The binder covers a surface of a DNA-packaging protein where a helix and a loop lie beside a set of strands and another short helical stretch. This surface offers nonpolar side chains, charged groups and exposed backbone to a minibinder of 72 residues in three helices.

Target sequence: MSTKTELLARIDDLSAQLGRELPRSGTIAELESIVAGAESELDILNEQSSDASDADTNESALDETDDDGVEQQSIASTTPQSELSPATRRVKLRNTLDIYHYVNARRVREIVAAGREIVVDSPEVADLIAADHVYAL

Starting binder: SWMRERIVRKYKRKFRRLAERYREFYGKRGRIMAIYLLANILLRMREEFRRRGLSEEEWREAVEELRAYADN

Predicted starting complex, target first:
């Protein structure tokens, strides 16, 4: 059994390795879940995979399978209304993210460091907060 | 180059696995949520490009390729 102190120490170590701040509050069970998830993520990030094991997947040609009805035309179907920008919100990044945000009223995608304040589309904010990626301002 | 292609393929695989784990947590939105964390993958790829002597311009091209892959 892990004590809360041991779990918090592990969380701090994982946060440093992931480059983001993991939650440090909650019950022992919640903290254990956070640790397990972060360790799984690190395993993926640190995995050394040679080209020789490339046969393990055929990229499963299904990668282009039906995004939930989000086809190419859904991208362009509503071309002009994006300039009506009342639906943006300022947030502060908890993690370093590769994220769309607004710079000089233009929507750009870039890697933005944790701690930066940026402006994003309002519909994204709830998901970003729920995933603990941002603080709402 | 063949080295860039190999590295990009490796990091595409890493993203796919990460998105799969996020799908377990977030359901259908897991892939979208994993896209926000793509930064970790891109920065690790940048370090590997530097280690192997590949240029910053090659890394930027690979970033666009990986972003396009992740968005699908």
């Amino acid at each position: 059994m892990s004590t809360k102190t041991e779990l918090l120490a592990r969380i701090d170590d994982l946060s440093a390795q992931l480059g983001r701040e993991l939650p440090r509050s909650g019950t022992i069970a919640e903290l254990e879940s956070i640790v397990a998830g972060a360790e799984s993520e690190l395993d993926i990030l640190n995995e050394q995979s040679s080209d020789a094991s490339d046969a393990d997947t055929n990229e499963s040609a299904l990668d282009e399978t039906d995004d939930d009805g989000v086809e190419q035309q859904s991208i362009a179907s509503t071309t002009p209304q994006s300039e009506l920008s009342p639906a943006t919100r300022r947030v502060k990044l908890r993690n370093t993210l590769d994220i769309y945000h607004y710079v000089n009223a233009r929507r750009v995608r870039e890697i933005v460091a944790a701690g930066r304040e940026i402006v994003v589309d309002s519909p994204e904010v709830a998901d970003l907060i729920a995933a603990d990626h941002v603080y709402a301002l | 180059s063949w080295m860039r292609e190999r590295i990009v393929r490796k990091y595409k695989r890493k993203f796919r696995r990460l998105a799969e784990r996020y799908r377990e947590f977030y359901g259908k939105r897991g892939r979208i949520m994993a896209i926000y964390l793509l930064a970790n993958i891109l920065l690790r790829m940048r370090e590997e490009f530097r280690r192997r002597g590949l240029s910053e311009e090659e890394w930027r091209e690979a970033v666009e390729e990986l972003r396009a892959y992740a968005d699908n």

Every structure and binding verdict here comes from computation, not from experiment. Each mutant is compared with the current lead, initially the starting binder, and its replacements carry forward only if it takes the lead.

## Mutant 1

Problem: What does Leu38Tyr/Ala39Gln, in the binder's second helix, do to predicted affinity?

Solution: Predicted affinity is far lower. Binder Ala39 originally nestles against target Thr96, Leu97, Asp98 and Ile111, while Leu38 grazes target Asp98 and Arg109. The mutant cannot be placed reliably, so crowding by the larger side chains is only a plausible explanation.

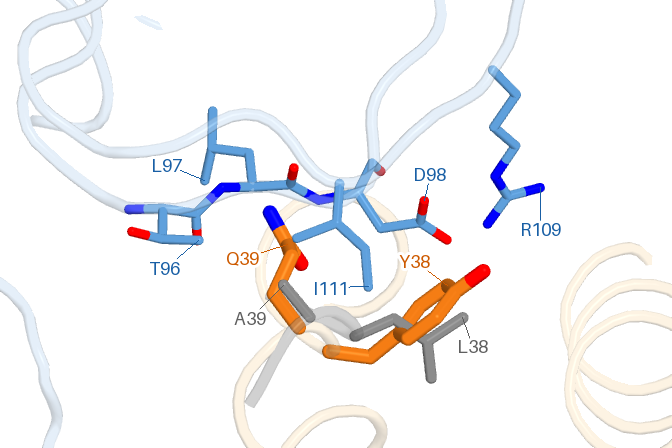
Leu38Tyr/Ala39Gln is overlaid on the earlier pose near target Thr96, Asp98 and Ile111, with old side chains gray, new ones orange and target residues blue. Dashes in these pictures mark polar contacts in a single prediction; the text goes by what most predictions agree on, which may be fewer bonds.

## Mutant 2

Problem: How does Leu18Tyr/Leu38Lys, spanning the first and second helices, compare with the start?

Solution: It scores below the start. In a shifted pose, binder Tyr18 keeps leucine's contact with target Glu41 and adds Ile44 and Leu45. However, binder Lys38 brings a positive charge near target Arg109, and repulsion may outweigh the added packing.

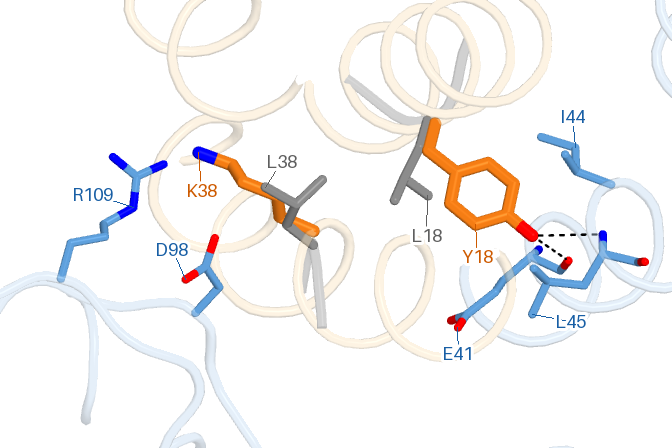
Leu18Tyr/Leu38Lys is shown with target Glu41, Ile44, Leu45, Asp98 and Arg109.

## Mutant 3

Problem: What follows from Arg17Gln/Arg67Lys, in the first and third helices?

Solution: The pair is predicted to be strongly deleterious. Binder Arg17 normally rests on target Ile44 and forms a salt bridge with Glu47, while binder Arg67 pairs with target Asp98. No reliable pose emerges for the mutant. Glutamine lacks the charge and lysine lacks arginine's broad hydrogen-bonding tip, so either could be responsible.

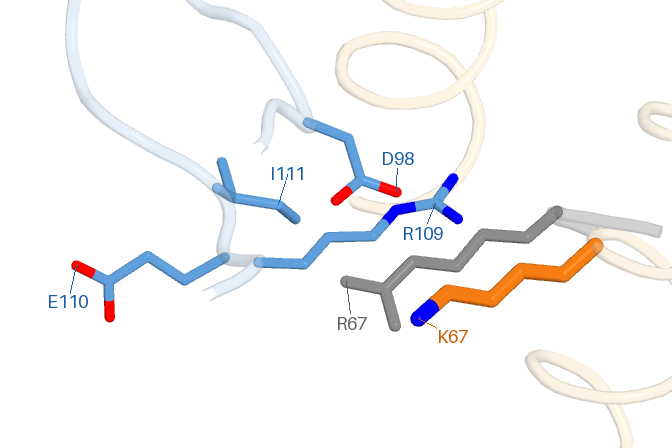
Arg67Lys is shown with target Asp98, Arg109, Glu110 and Ile111.

## Mutant 4

Problem: Ile32Val/Asn40Gln shortens one side chain of the second helix and lengthens another. How does it fare?

Solution: Predicted affinity is higher, and this becomes the current lead. Binder Ile32 had no stable contact, but Val32 lies against target Asp127 and Ala131, and its backbone hydrogen-bonds to target His133. Binder Gln40 retains the bond to target Leu18's backbone and also reaches target Leu45.

As the pose shifts, binder Ile35 pairs backbones with target Asp98 and binder Tyr36 bonds to target Leu18's backbone, though binder Lys14 loses its bond to target Ile44. This reseating may explain the gain, which belongs to the pair jointly.

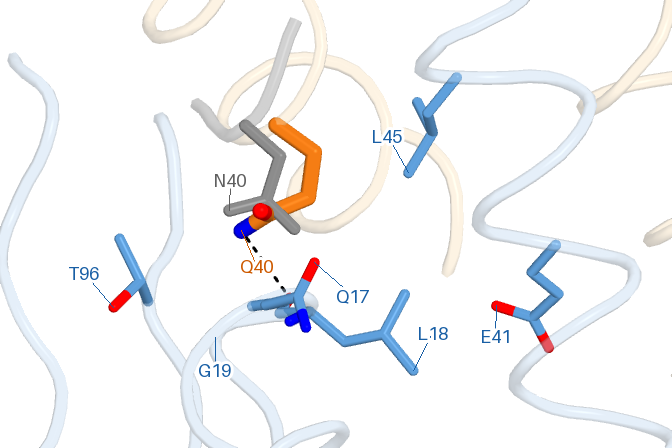
Asn40Gln is shown with target Gln17, Leu18, Gly19 and Leu45.

## Mutant 5

Problem: What is the effect of Ile35Met/Tyr36Asn, at neighboring positions in the second helix?

Solution: The pair is predicted to improve binding and joins Ile32Val/Asn40Gln in the current lead. In an adjusted pose, binder Met35 preserves the packing against target Leu97 and Ile99 and the backbone bond to Asp98, while exchanging target His133 for Leu128.

Binder Asn36 gives up tyrosine's packing against target Leu18 and His133. It keeps the hydrogen bonds to target Leu18 and Arg20, and adds bonds to the backbone of target Gly19 and Thr96. A compact amide seems suited to this exposed backbone, and flexible methionine to the nonpolar patch nearby.

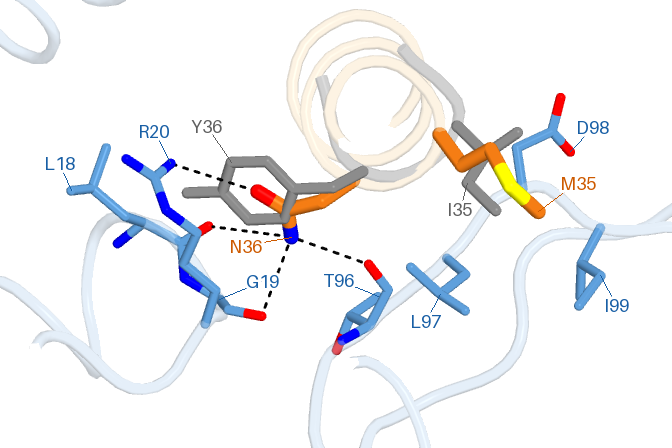
Ile35Met/Tyr36Asn is shown with target Leu18, Gly19, Arg20, Thr96, Leu97 and Ile99.

## Mutant 6

Problem: Where does Leu42Phe/Arg46Glu, farther along the second helix, stand against the current lead?

Solution: It is predicted to be roughly neutral and is not kept. Binder Phe42 retains target Ile111 and adds Asp98, while binder Glu46 loses arginine's marginal contacts. The binder shifts, taking its Leu38 and Ala39 off target Asp98 and its Ile41 off target Leu45, so gains and losses may cancel.

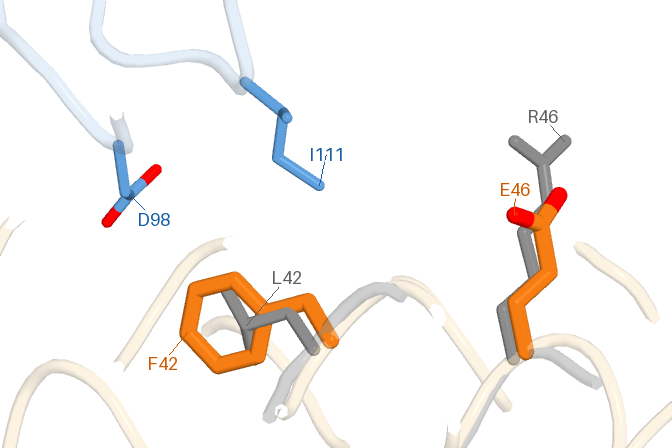
Leu42Phe/Arg46Glu is shown with target Asp98 and Ile111.

## Mutant 7

Problem: Arg29Lys/Asn36Tyr alters a binder loop and restores the second helix's tyrosine. What results?

Solution: This is a poorer predicted binder. Binder Tyr36 bonds to target Leu18 and Glu41 but lacks asparagine's bonds to target Gly19, Arg20 and Thr96. A new bond from binder Lys29 to target Ala130's backbone and a salt bridge from binder Arg31 to target Asp127 apparently do not compensate.

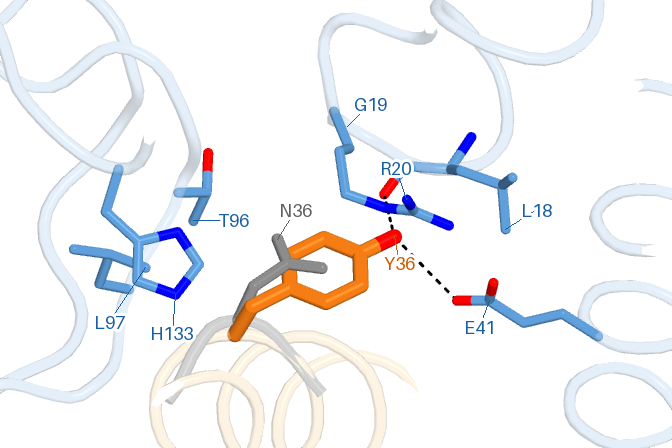
Asn36Tyr is shown with target Leu18, Gly19, Arg20, Glu41 and Thr96.

## Mutant 8

Problem: What happens with Glu24Arg/Asn36Tyr, which includes a charge reversal in the first helix?

Solution: Predicted affinity is lower. Binder position 24 has no lasting target contact with either side chain. Binder Tyr36 again forfeits the bonds to target Gly19, Arg20 and Thr96, the likelier cause, and binder Met35 slips off target Leu128.

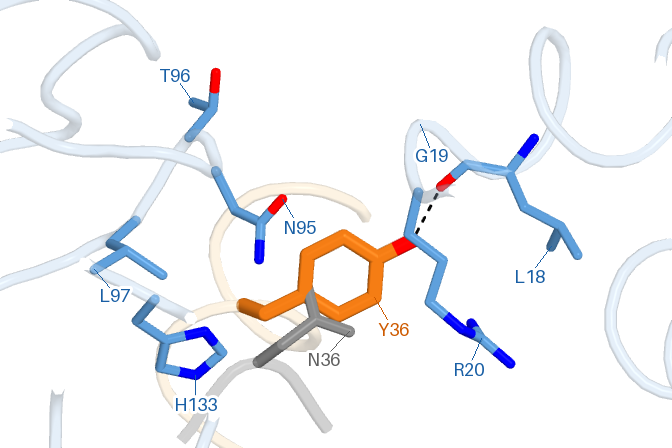
Asn36Tyr is shown with target Leu18, Gly19, Arg20 and Thr96.

## Mutant 9

Problem: How does Met3Ile/Asn36Asp, in the first and second helices, compare?

Solution: It scores far below the current lead. Binder position 3 stays out of the interface. Binder Asp36 gains a salt bridge with target Arg20 but loses the backbone bonds to target Leu18, Gly19 and Thr96. Aspartate matches asparagine's size, yet its charged side chain cannot donate hydrogen bonds, suggesting that donation matters here.

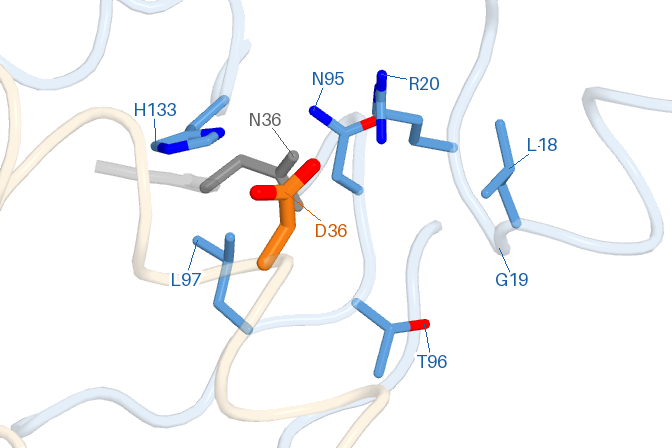
Asn36Asp is shown with target Leu18, Gly19, Arg20, Thr96 and His133.

## Mutant 10

Problem: Leu18Thr/Ala39Gly puts smaller residues in the first and second helices. What is the prediction?

Solution: Binding is predicted to be severely impaired. In the current lead, binder Leu18 meets target Glu41, Ile44 and Leu45, and threonine no longer reaches Leu45. Binder Gly39 only skims the strand surface where alanine sat snugly. Both replacements reduce packing and may also make their helices less stable.

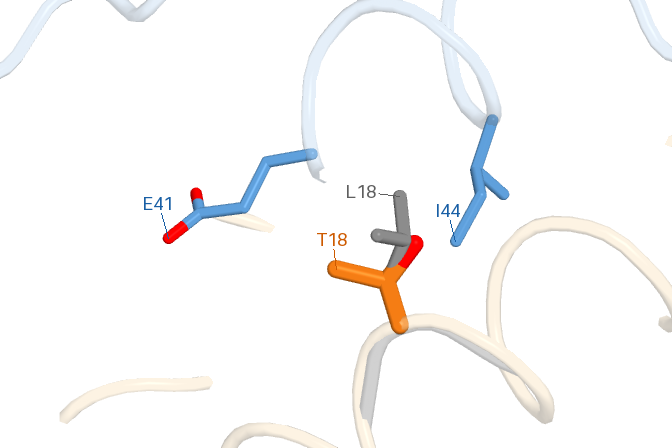
Leu18Thr is shown with target Glu41 and Ile44.

## Mutant 11

Problem: What does Asn36Tyr/Glu47Asn, entirely within the second helix, do?

Solution: It is predicted to be deleterious. Binder position 47 has no regular partner before or after. Binder Tyr36 bonds to target Leu18 and Arg20 this time, but still misses target Gly19 and Thr96. That recurring loss supports the inference that these backbone bonds favor asparagine.

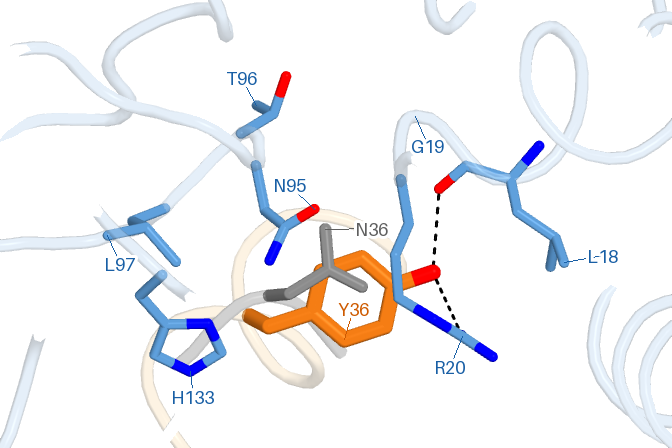
Asn36Tyr is shown with target Gly19, Arg20, Asn95 and Thr96.

## Mutant 12

Problem: How do the larger side chains of Tyr26Trp/Leu43Phe, in the first and second helices, fare?

Solution: The mutant scores below the current lead. Binder Trp26 loses tyrosine's faint contact with target Arg20, and binder Phe43 merely brushes target Ile111, where leucine packed. Binder Arg44 also loses its bond to target Gln17 as the pose moves. The extra bulk seems to fit less closely.

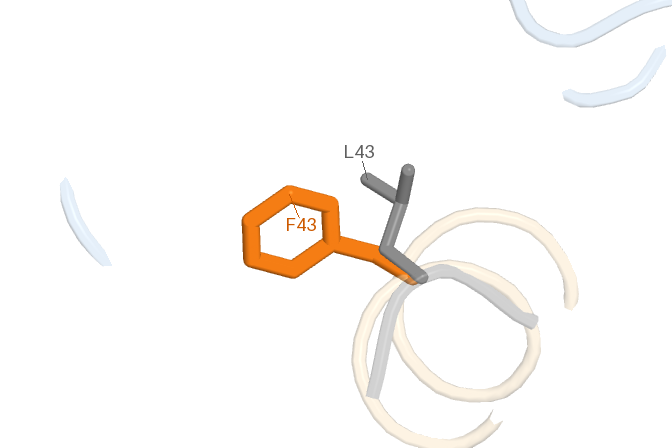
Leu43Phe is shown with no target residue near enough to draw.

## Mutant 13

Problem: What comes of Met3Leu/Met35Ala, replacing methionines in the first and second helices?

Solution: Predicted affinity is lower. Binder position 3 still makes no stable contact. Binder Ala35 keeps target Leu97 and the backbone bond to Asp98, but cannot reach target Ile99 or Leu128. This patch probably needs a longer nonpolar side chain.

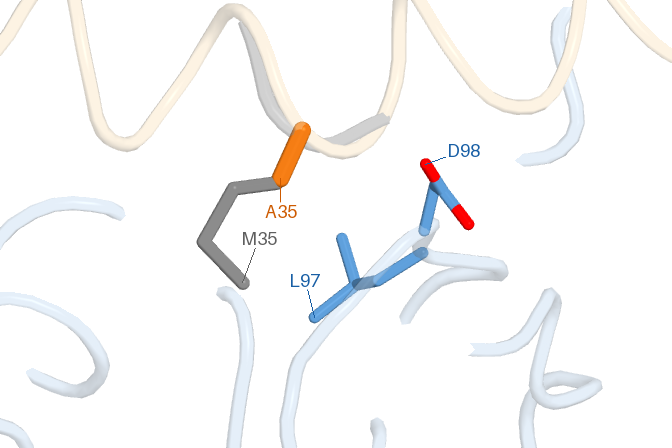
Met35Ala is shown with target Leu97 and Asp98.

## Mutant 14

Problem: Leu18Lys/Glu47Lys adds lysines to the first and second helices. How does predicted binding respond?

Solution: The mutant is a much poorer predicted binder. Binder Lys18 leaves target Glu41, Ile44 and Leu45 for Gln48, while binder Lys47 finds no partner. Binder Lys14 also loses its backbone bonds to target Leu45 and Glu47. A charge on this largely nonpolar patch may dislodge the first helix.

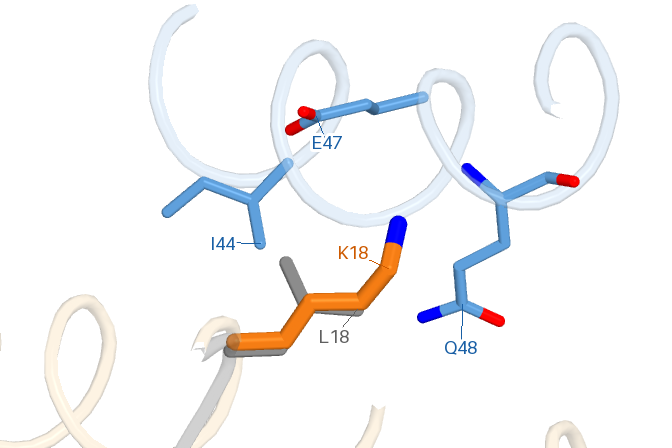
Leu18Lys is shown with target Ile44, Glu47 and Gln48.

## Mutant 15

Problem: What is the effect of Arg29Tyr/Arg46Leu, in the loop and second helix?

Solution: Predicted affinity is far lower. Both arginines had only glancing contacts. Binder Tyr29 now meets target Ala36, and binder Leu46 has no steady partner. In the shifted pose, binder Arg44 and Arg67 lose bonds to the backbone of target Gln17 and Arg109, respectively. The contacts at the replaced positions do not explain so large a drop.

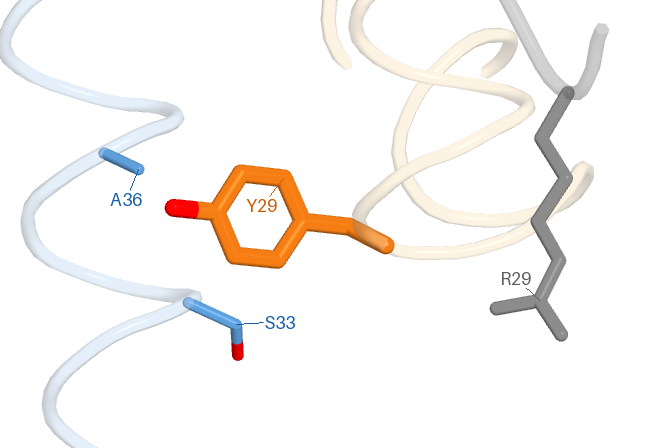
Arg29Tyr is shown with target Ser33 and Ala36.

## Mutant 16

Problem: Where does Arg44Lys/Arg50Glu, in the second helix, place?

Solution: It scores below the current lead. Binder Lys44 keeps the hydrogen bond to target Asn46 but loses arginine's bond to target Gln17's backbone and its packing against Leu45. Arginine's broader tip may bridge these groups better. Binder position 50 makes no stable contact, though its charge reversal could contribute.

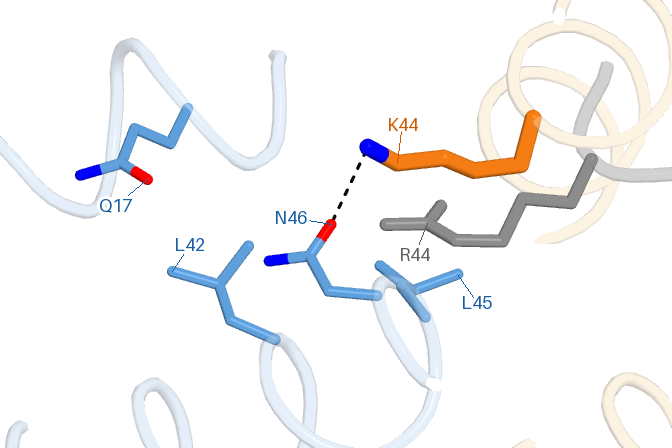
Arg44Lys is shown with target Gln17, Leu42, Leu45 and Asn46.

## Mutant 17

Problem: What follows from Ala39Gly/Glu47Arg, also in the second helix?

Solution: The pair is predicted to be strongly deleterious. Alanine's packing against target Thr96, Leu97 and Asp98 dwindles to faint contacts at binder Gly39, while binder position 47 stays unengaged. Both glycine mutants fall steeply, which points to alanine's methyl group, its support of the helix, or both.

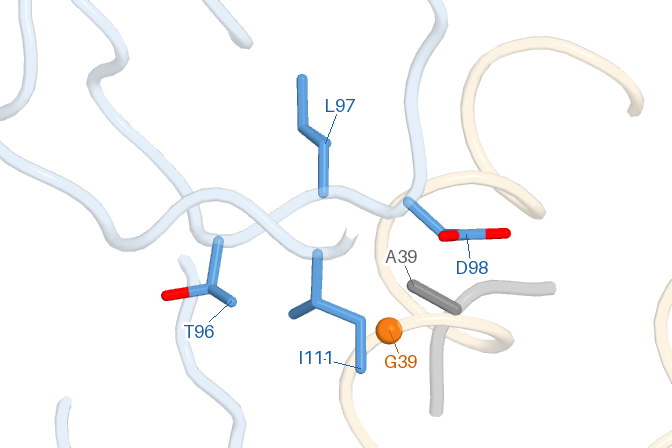
Ala39Gly is shown with target Thr96, Leu97, Asp98 and Ile111.

## Mutant 18

Problem: How does Arg21Leu/Glu47Asp, in the first and second helices, fare?

Solution: It is predicted to impair binding. Binder Arg21 hydrogen-bonds to target Ser40 and lies along Ile44, whereas leucine only touches Ser40. Binder Asp47 has no lasting contact, so the loss of arginine's reach and polar tip is the likelier cause.

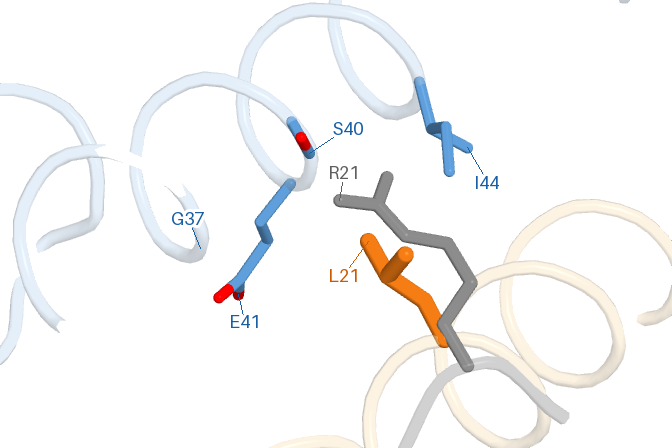
Arg21Leu is shown with target Gly37, Ser40, Glu41 and Ile44.

## The final design and the target's preferences

The best design is mutant 5, carrying Ile32Val/Ile35Met/Tyr36Asn/Asn40Gln. It scores far above the start, and its interface is modelled with confidence.

Final binder: SWMRERIVRKYKRKFRRLAERYREFYGKRGRVMAMNLLAQILLRMREEFRRRGLSEEEWREAVEELRAYADN

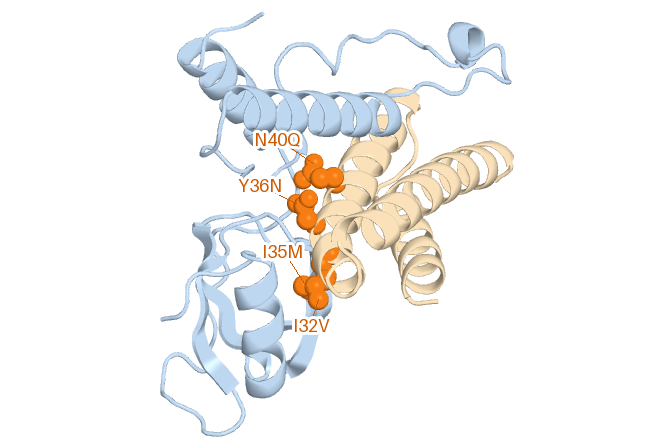
The final complex shows the target in pale blue and the binder in pale orange, with side chains changed from the start as orange spheres.

The predictions favor a closely fitted second helix. Binder position 35 suits a long nonpolar side chain against target Leu97, Ile99 and Leu128, with its backbone paired to target Asp98. Position 36 suits asparagine, bonding to the backbone of target Leu18, Gly19 and Thr96, and position 39 suits alanine. Binder Val32 and Gln40 are favored as a pair, Leu42 and Leu43 cover target Ile111, and binder Arg44 links target Gln17 to Asn46.

On the flanks, the predictions favor binder Leu18 against target Ile44 and Leu45, surrounded by the long, basic side chains of binder Lys14, Arg17 and Arg21. In the third helix, binder Arg67 and Asp71 form salt bridges with target Asp98 and Arg109, respectively.

They disfavor tyrosine or aspartate at binder position 36, glycine or glutamine at 39, alanine at 35, polar replacements at 18, lysine at 38 and the loss of interface arginines. Because every replacement comes with a partner, these preferences remain inferences, best supported at positions 36 and 39, where the same replacement gives the same outcome in different company.